Part of the surface of this VapC family toxin, from the type II toxin-antitoxin system of an Acidimicrobiaceae bacterium, poses a problem of mixed chemistry. Aromatic and aliphatic side chains on its helices lie near a loop offering backbone polar groups and acidic residues. A binder has to cover the greasy parts without leaving the polar ones short of partners.

Target sequence: MKFVDTSWWVAWALPDDARHNDALAMSARLGDGERLLTTSLVVGETWTFLRYRDGHRTAVGFLDEVEDFGSVGKLTVHAVTTEEQPRVWRWLRRHNERPYSSVDATSFEVMRARRLREALTFVLRV

Starting nanobody: EVQLVESGGGLVQAGGSLRLFCAASGFTLSKDIMAWLRQAPGKRREWVALITSRGNTAYADSVKDRFTISRDNAKNTVSLQMNSLKPEDTAIYFCARLRLTYYDLWGQGTQVTVSS

Predicted starting complex, target first:
């Protein structure tokens, strides 16, 4: 199982993104048994970015793919809970080596809790 | 009745060239991401190349600059031009349809053998 963050989703969804071909290559290397995990915050952040950068059609296409992938059991969208918040905020208070978003910190907490060490990403260090 | 059928495999000498074809039936491949994969004896299946509906391409490092993927929408086919072939390219080559991060449709494969 691999985690998927906003940077990868955006690169994959936008043909003009400089990382688009790299995102496609990452997707193509995954085997049929590989399952993906993302969060509700990543989905929301990706939607917002695509909606402002490219438009409604692209943003809807992204949601359609997320739903399709979920329906075939290949993607889990983790609903971020109130029980996770204290650990996420503690992590954010302690880490200033980069300008981490609350979405990034939540992704790290979810990955830690599930013992995930691998991600489809252009920005996260795991 | 949705199918992918590969063709064009065979025996070729090292340094030679070969062109593989993948014909789709029961659907129109022009809106799909199509890929070539290969499986050498005793090895895991590995991705080789892909082409998007918009014509963007990507290649595995081992075949970059030697292989070219292309699509013919009028013939409903995808092809793989393989140049400067090496014995290490010996494998069964598969055409497949990529859905985000999994392949939901596969051909039966075509054998490519590169002799030294």

Every structure here is computed, and every reported effect rests on a prediction rather than a measurement. Numbering runs sequentially along each chain, without an antibody numbering scheme. Each mutant is built on, and compared with, the working design, meaning the best so far. Replaced residues always belong to the binder, and the residues they touch belong to the target.

Problem: Arg54 in CDR2 rests on the target's Pro15, while Tyr102 in CDR3 lies against Phe69, Val72 and Lys74. Are R54A and Y102D together likely to reinforce the interaction?

Solution: No, it is likely left as is, and neither is kept. Ala54 has no stable contact. Asp102 forms a salt bridge with the target's Lys74 but also approaches Asp32, so attraction and repulsion may offset each other.

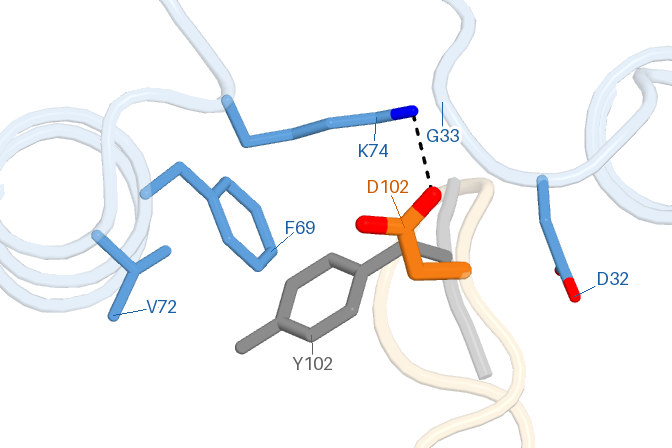
Y102D beside target Asp32, Phe69 and Lys74, with the old side chain gray, the new one orange and target residues blue. Only one of the repeated predictions is pictured each time, with dashes for its possible hydrogen bonds; the discussion ignores those that don't recur across predictions.

Problem: Leu50 in CDR2 packs against Leu24 on a target helix. Is the nanobody predicted to be a worse binder after L50M?

Solution: Yes, it is predicted to bind worse, so leucine stays. Met50 touches Ala28 as well as Leu24, but the added reach does not help. Leucine's particular shape may simply fit this helix face better.

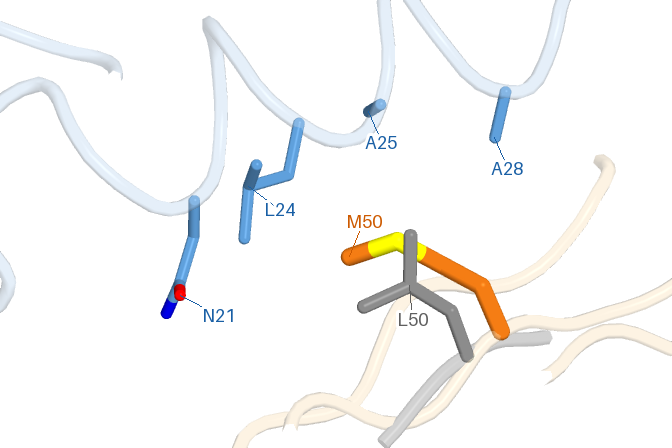
L50M with target Asn21, Leu24, Ala25 and Ala28.

Problem: In CDR2, Asn56 grazes the target's Pro15, His20 and Asn21, and Thr57 grazes Asn21. True or false: N56D with T57S changes predicted binding very little.

Solution: True, and the working design stands. Both new residues only brush Asn21. Exchanging small polar side chains at a loosely engaged edge probably offers little to gain or lose.

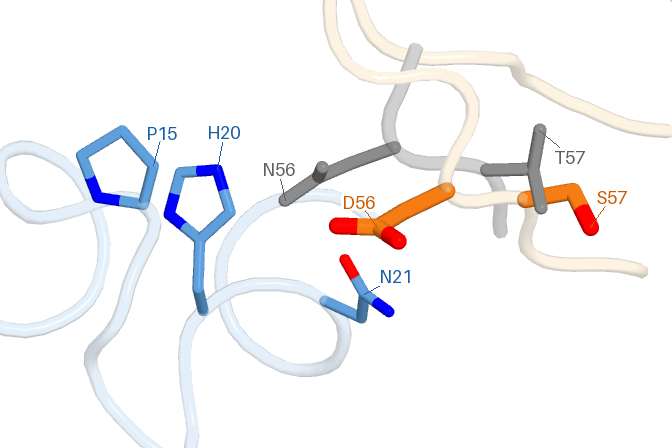
N56D and T57S near target Pro15, His20 and Asn21.

Problem: In CDR3, Leu98 touches the target's Ala28. Leu100 nestles against Trp8, Trp9, Trp12 and Phe69, and its backbone hydrogen-bonds to Ser27. Are L98V and L100M likely to strengthen the interaction?

Solution: No, it is likely undermined severely, and both are dropped. The model cannot place the binder reliably, so there are no new contacts to read. Both replacements are hydrophobic, suggesting that shape matters too, though either could be responsible.

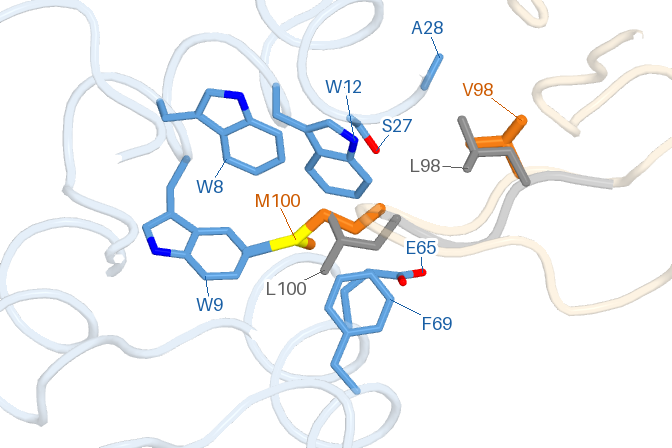
L98V and L100M with target Trp8, Trp9, Trp12, Ala28 and Phe69.

Problem: Leu29 in CDR1 makes no lasting contact, while Thr101 in CDR3 touches the target's Ser27, Leu30 and Leu36. Is binding expected to be worse after L29F and T101F?

Solution: No, it is expected to be about the same, and neither is retained. Phe29 stays out of the interface. Phe101 keeps threonine's partners and adds Trp8, Trp9, Phe69 and Leu120, but the binder's Tyr103 loses a backbone hydrogen bond to the target's Asp32. The extra packing may come at the cost of loop geometry.

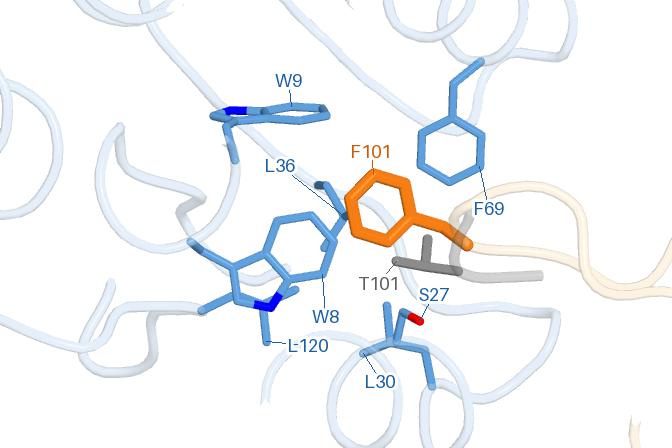
T101F among target Trp8, Trp9, Leu30, Leu36, Phe69 and Leu120.

Problem: Leu100 sits against the target's three tryptophans and Phe69. True or false: L100I alone makes little difference to predicted binding.

Solution: True, so Leu100 remains. Ile100 preserves those contacts and the backbone bond to Ser27, and also touches Glu65. The aromatic cluster seems to accept either branching pattern in a side chain of this size.

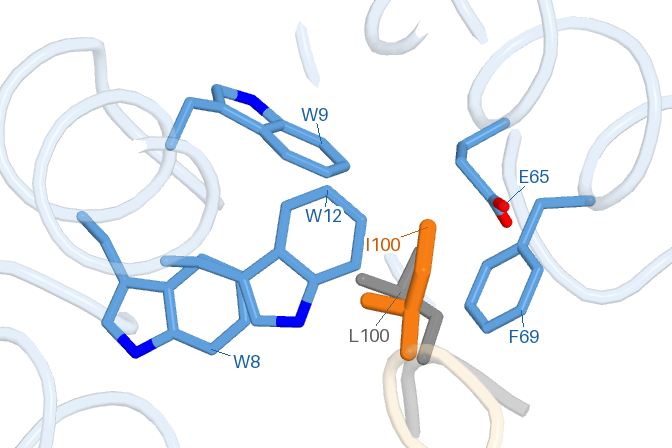
L100I with target Trp8, Trp9, Trp12, Glu65 and Phe69.

Problem: Arg54 leans on Pro15, in a target loop. Is R54A on its own likely to reinforce the interaction?

Solution: No, it is likely unchanged, and arginine stays. Ala54 gives up the proline contact at no evident cost, so that contact probably contributes little.

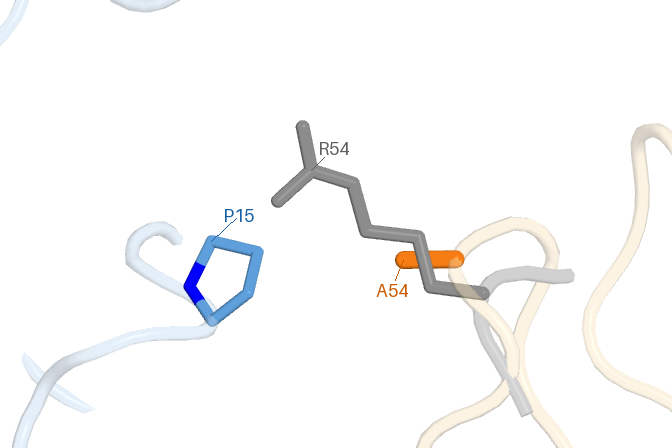
R54A next to target Pro15.

Problem: Thr101 meets the target's Ser27, Leu30 and Leu36, and Tyr102 covers Phe69, Val72 and Lys74. Do T101S and Y102M make a worse predicted binder than the working design?

Solution: Yes, a far worse one, with no trustworthy bound arrangement, and the pair is discarded. Serine lacks threonine's methyl group and methionine is more flexible than tyrosine. The loop may lose definition, but the two effects cannot be separated.

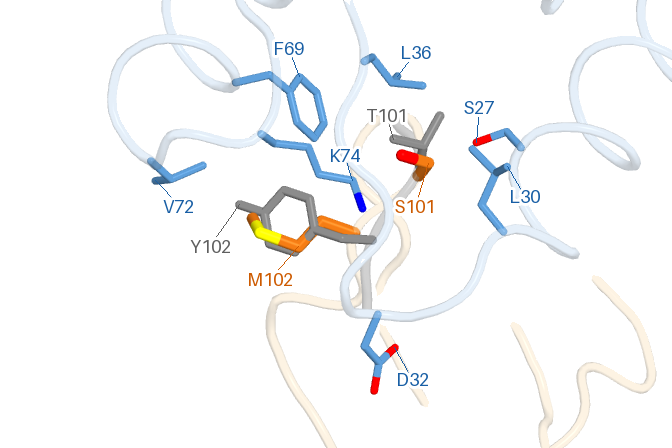
T101S and Y102M with target Ser27, Leu30, Leu36, Phe69 and Lys74.

Problem: Leu100 contacts the aromatic cluster. Tyr103, also in CDR3, lies on the target's Ala28 and hydrogen-bonds to its backbone, while its own backbone bonds to Asp32. True or false: L100V with Y103L hardly alters predicted binding.

Solution: False; predicted binding deteriorates sharply, and the mutant is set aside. No dependable complex emerges. Losing tyrosine's ring and hydroxyl could loosen the hold on the helix, although this pair alone cannot assign blame.

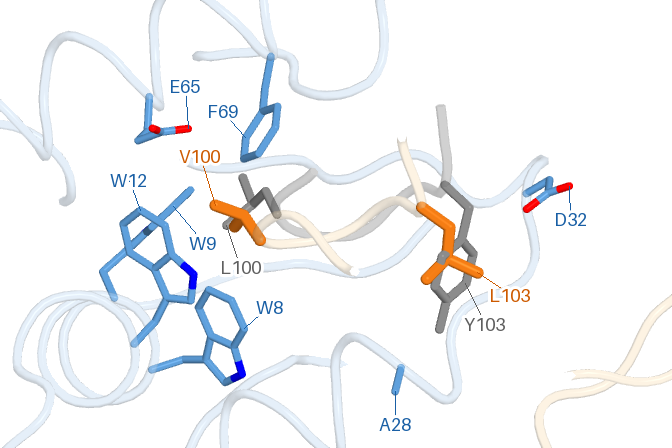
L100V and Y103L with target Trp8, Trp12, Ala28, Asp32 and Phe69.

Problem: Ser53 in CDR2 has no consistent partner, and Leu100 touches the target's Trp8, Trp9, Trp12 and Phe69. Are S53G and L100V likely to reinforce the interaction?

Solution: Yes, it is likely reinforced, and this mutant becomes the working design. Gly53 makes no stable contact, and Val100 keeps all of leucine's partners except Trp9. Elsewhere, the binder's Asn56 reaches His20, Leu98 reaches Ser27, and Thr101 gains a backbone-to-backbone hydrogen bond with Gly31. The loops may settle more closely, though neither replacement can claim that alone. Since valine is acceptable here, suspicion for the previous result shifts toward Y103L.

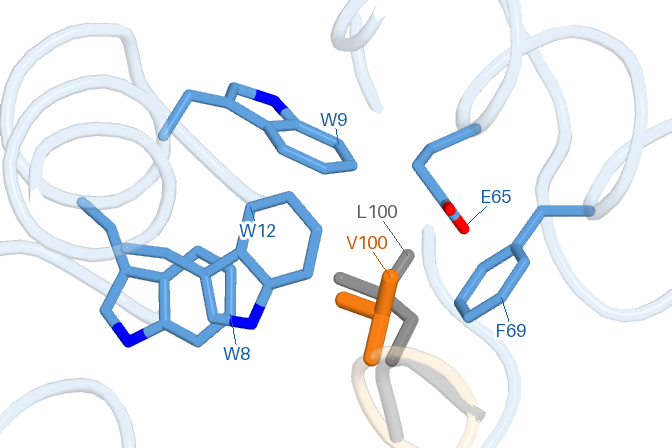
L100V facing target Trp8, Trp9, Trp12 and Phe69.

Problem: Asn56 now rests on the target's His20, and Ala58, also in CDR2, just skims Asn21. Is the nanobody expected to bind worse after N56I and A58V?

Solution: No, it is expected to bind better, and both are carried forward. Ile56 packs against Pro15, and Val58 against Asn21 and Leu24. Branched hydrophobic groups plausibly fill space along an edge that was loosely covered, although their individual shares are unknown.

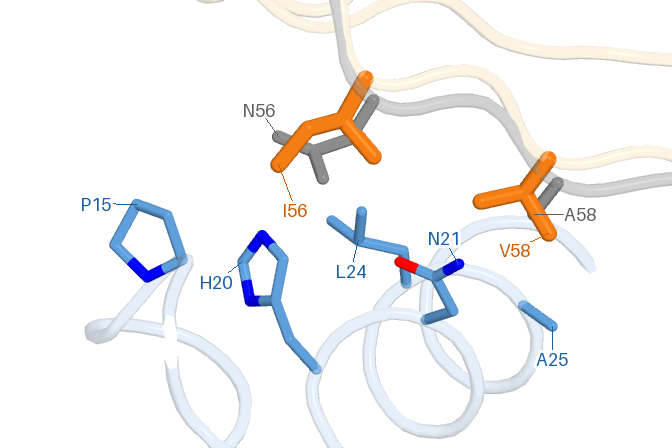
N56I and A58V with target Pro15, His20, Asn21 and Leu24.

Problem: Tyr102 still lies across the target's Phe69, Val72 and Lys74. True or false: in the current working design, Y102D changes predicted binding very little.

Solution: False; predicted binding improves, and Asp102 joins the working design. It touches Gly33 and Phe69, while the binder's Ile56 picks up His20. The salt bridge to Lys74 seen earlier is absent, but so is the close approach to Asp32. The intervening replacements may let a short side chain sit more comfortably beside this loop, which would explain why the same change brought no gain when paired with R54A.

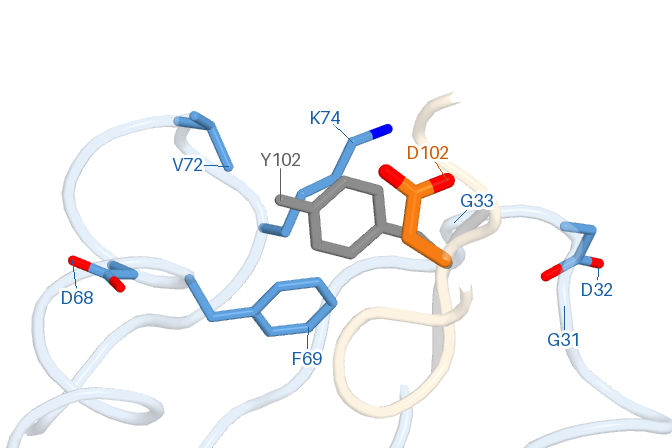
Y102D near target Asp32, Gly33, Phe69, Val72 and Lys74.

Problem: Leu50 contacts the target's Leu24. Thr101 touches Ser27, Leu30 and Leu36, and its backbone now pairs with those of Gly31 and Gly33. Are L50Y and T101I likely to strengthen the interaction?

Solution: No, it is likely weakened greatly, and neither survives. The model finds no convincing placement. Given the methionine result, a bulky ring at position 50 is a plausible culprit, but Ile101 could also contribute.

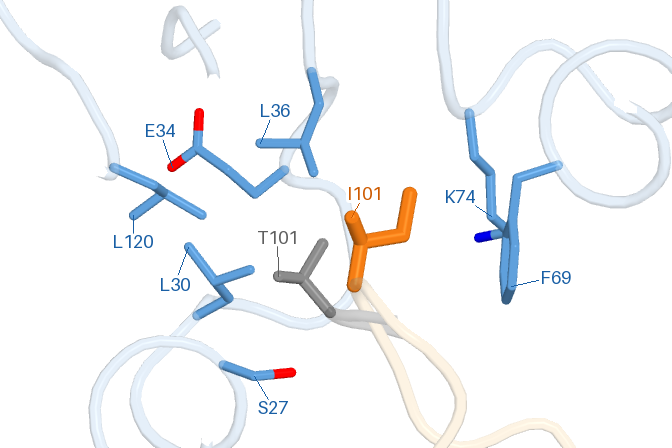
T101I with target Ser27, Leu30, Leu36, Phe69 and Leu120.

Problem: Tyr103 packs on the target's Ala28 and Gly31 and hydrogen-bonds to the Ala28 backbone. Does Y103F leave a worse predicted binder?

Solution: No, predicted binding is about equal, and tyrosine is retained. Phe103 loses the bond to Ala28 but keeps both packing contacts. New backbone hydrogen bonds link it to Gly31 and link the binder's Thr101 to Asp32. The hydroxyl appears dispensable, and the ring probably matters more.

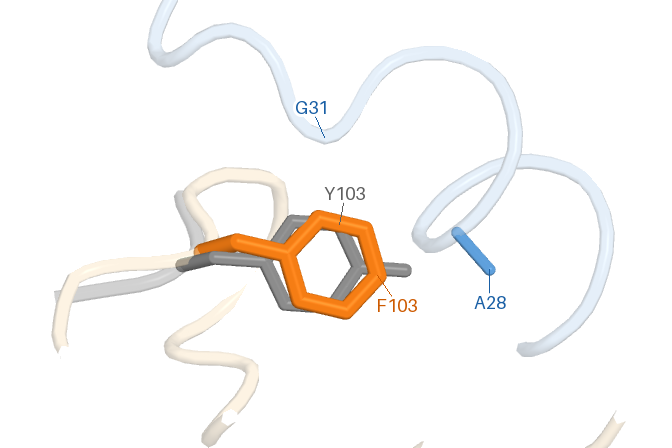
Y103F against target Ala28 and Gly31.

Problem: Val100 touches the target's three tryptophans and Phe69, and Asp102 touches Gly33 and Phe69. True or false: V100L with D102G has little effect on predicted binding.

Solution: False; predicted binding deteriorates, so the working design holds. Leu100 adds a contact with Leu36, but Gly102 merely brushes Ser27. The binder's Thr101 loses its Ser27 packing and its backbone bond to Gly31, and Tyr103 slips off Gly31. A larger side chain, a more flexible backbone, or both may displace CDR3.

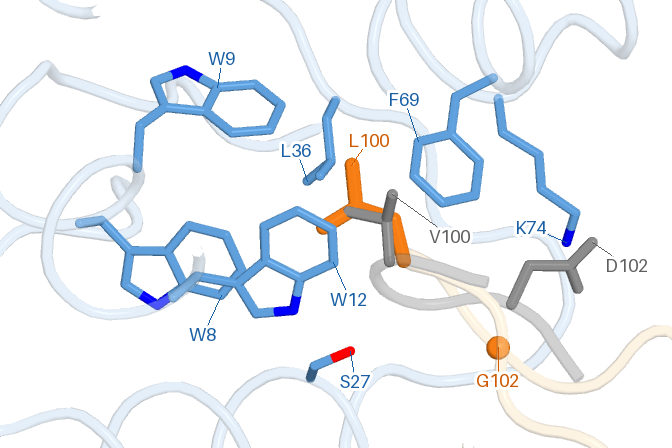
V100L and D102G with target Trp8, Trp9, Trp12, Ser27, Leu36 and Phe69.

Problem: Leu50 meets the target's Leu24, and Ile56 meets His20. Is the interaction likely to be reinforced by L50I and I56L?

Solution: No, it is likely undermined badly, and both are rejected. Ile50 touches Leu24 and Ala28, Leu56 keeps His20, and the binder's Asp102 loses Gly33. These modest shifts do not explain so large a drop, although Met50 also reached Ala28 and fared worse than leucine.

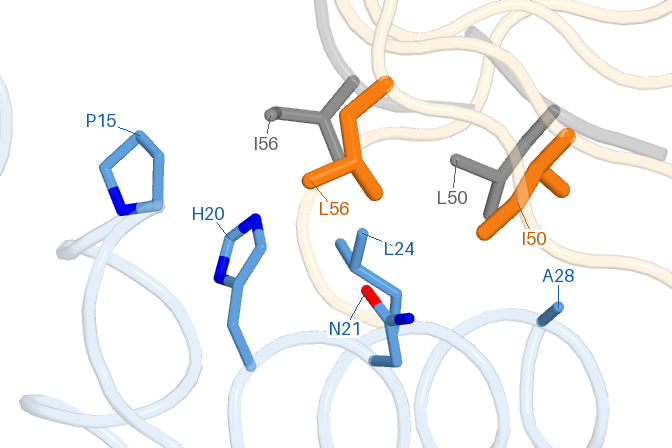
L50I and I56L with target Pro15, His20, Leu24 and Ala28.

Problem: Leu98 packs against the target's Ser27 and Ala28. Is this nanobody predicted to bind worse after L98M?

Solution: Yes, it is predicted to bind worse, and leucine stays. Met98 holds only Ala28. Other CDR3 residues gain contacts with Glu65, Phe69 and Lys74, but Thr101 loses Ser27 and its bond to Gly31, and Asp102 leaves Gly33. Leu98 probably helps hold CDR3 in register with the target's loop.

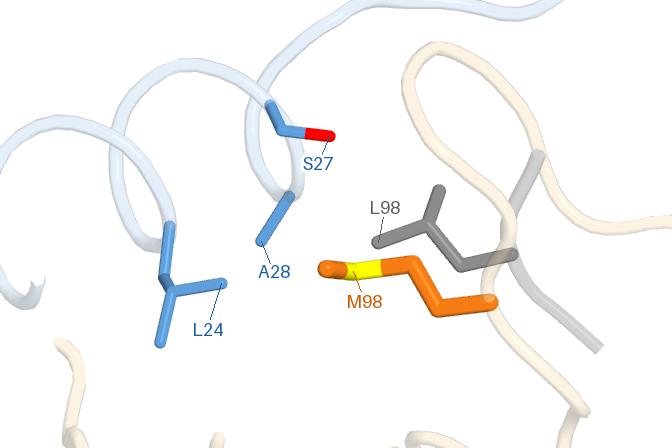
L98M beside target Leu24, Ser27 and Ala28.

The best design overall carries S53G, N56I, A58V, L100V and Y102D. It is predicted to bind far better than the starting nanobody, with a confidently modelled interface.

Final sequence: EVQLVESGGGLVQAGGSLRLFCAASGFTLSKDIMAWLRQAPGKRREWVALITGRGITVYADSVKDRFTISRDNAKNTVSLQMNSLKPEDTAIYFCARLRVTDYDLWGQGTQVTVSS

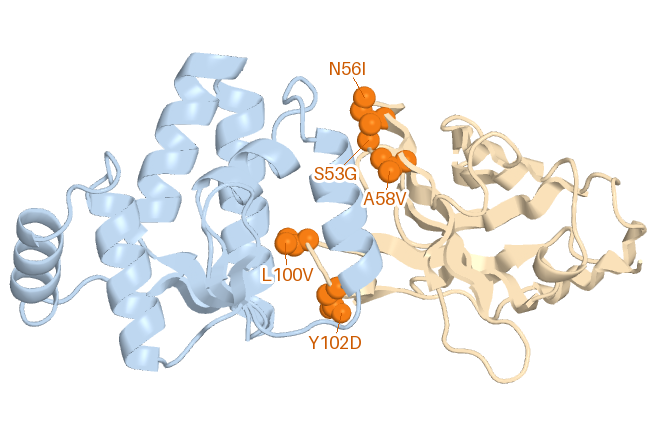
The whole final complex, with the target pale blue, the binder pale orange and side chains that differ from the start as orange spheres.

The predictions favor well-fitted hydrophobic coverage of the target helix bearing Leu24 and Ala28. Leucine is preferred at binder positions 50 and 98, with Ile56 and Val58 together extending the coverage toward His20 and Asn21. Framework Trp47, never varied, rests on Ala25, Ala28 and Arg29. Position 54 seems to matter little.

In CDR3, they favor a branched aliphatic residue at 100 against the target's tryptophans and Phe69, with valine, accompanied by Gly53, in the best design. Thr101 supplies backbone hydrogen bonds to the target's Gly31 and Gly33, aspartate suits 102 once the other replacements are present, and either tyrosine or phenylalanine serves at 103.

They disfavor methionine at 50 or 98, along with changes that pull CDR3 away from the target's Ser27 and Gly31. Additional side-chain contacts are a poor guide by themselves: this site appears to reward a close fit that preserves the backbone pairing.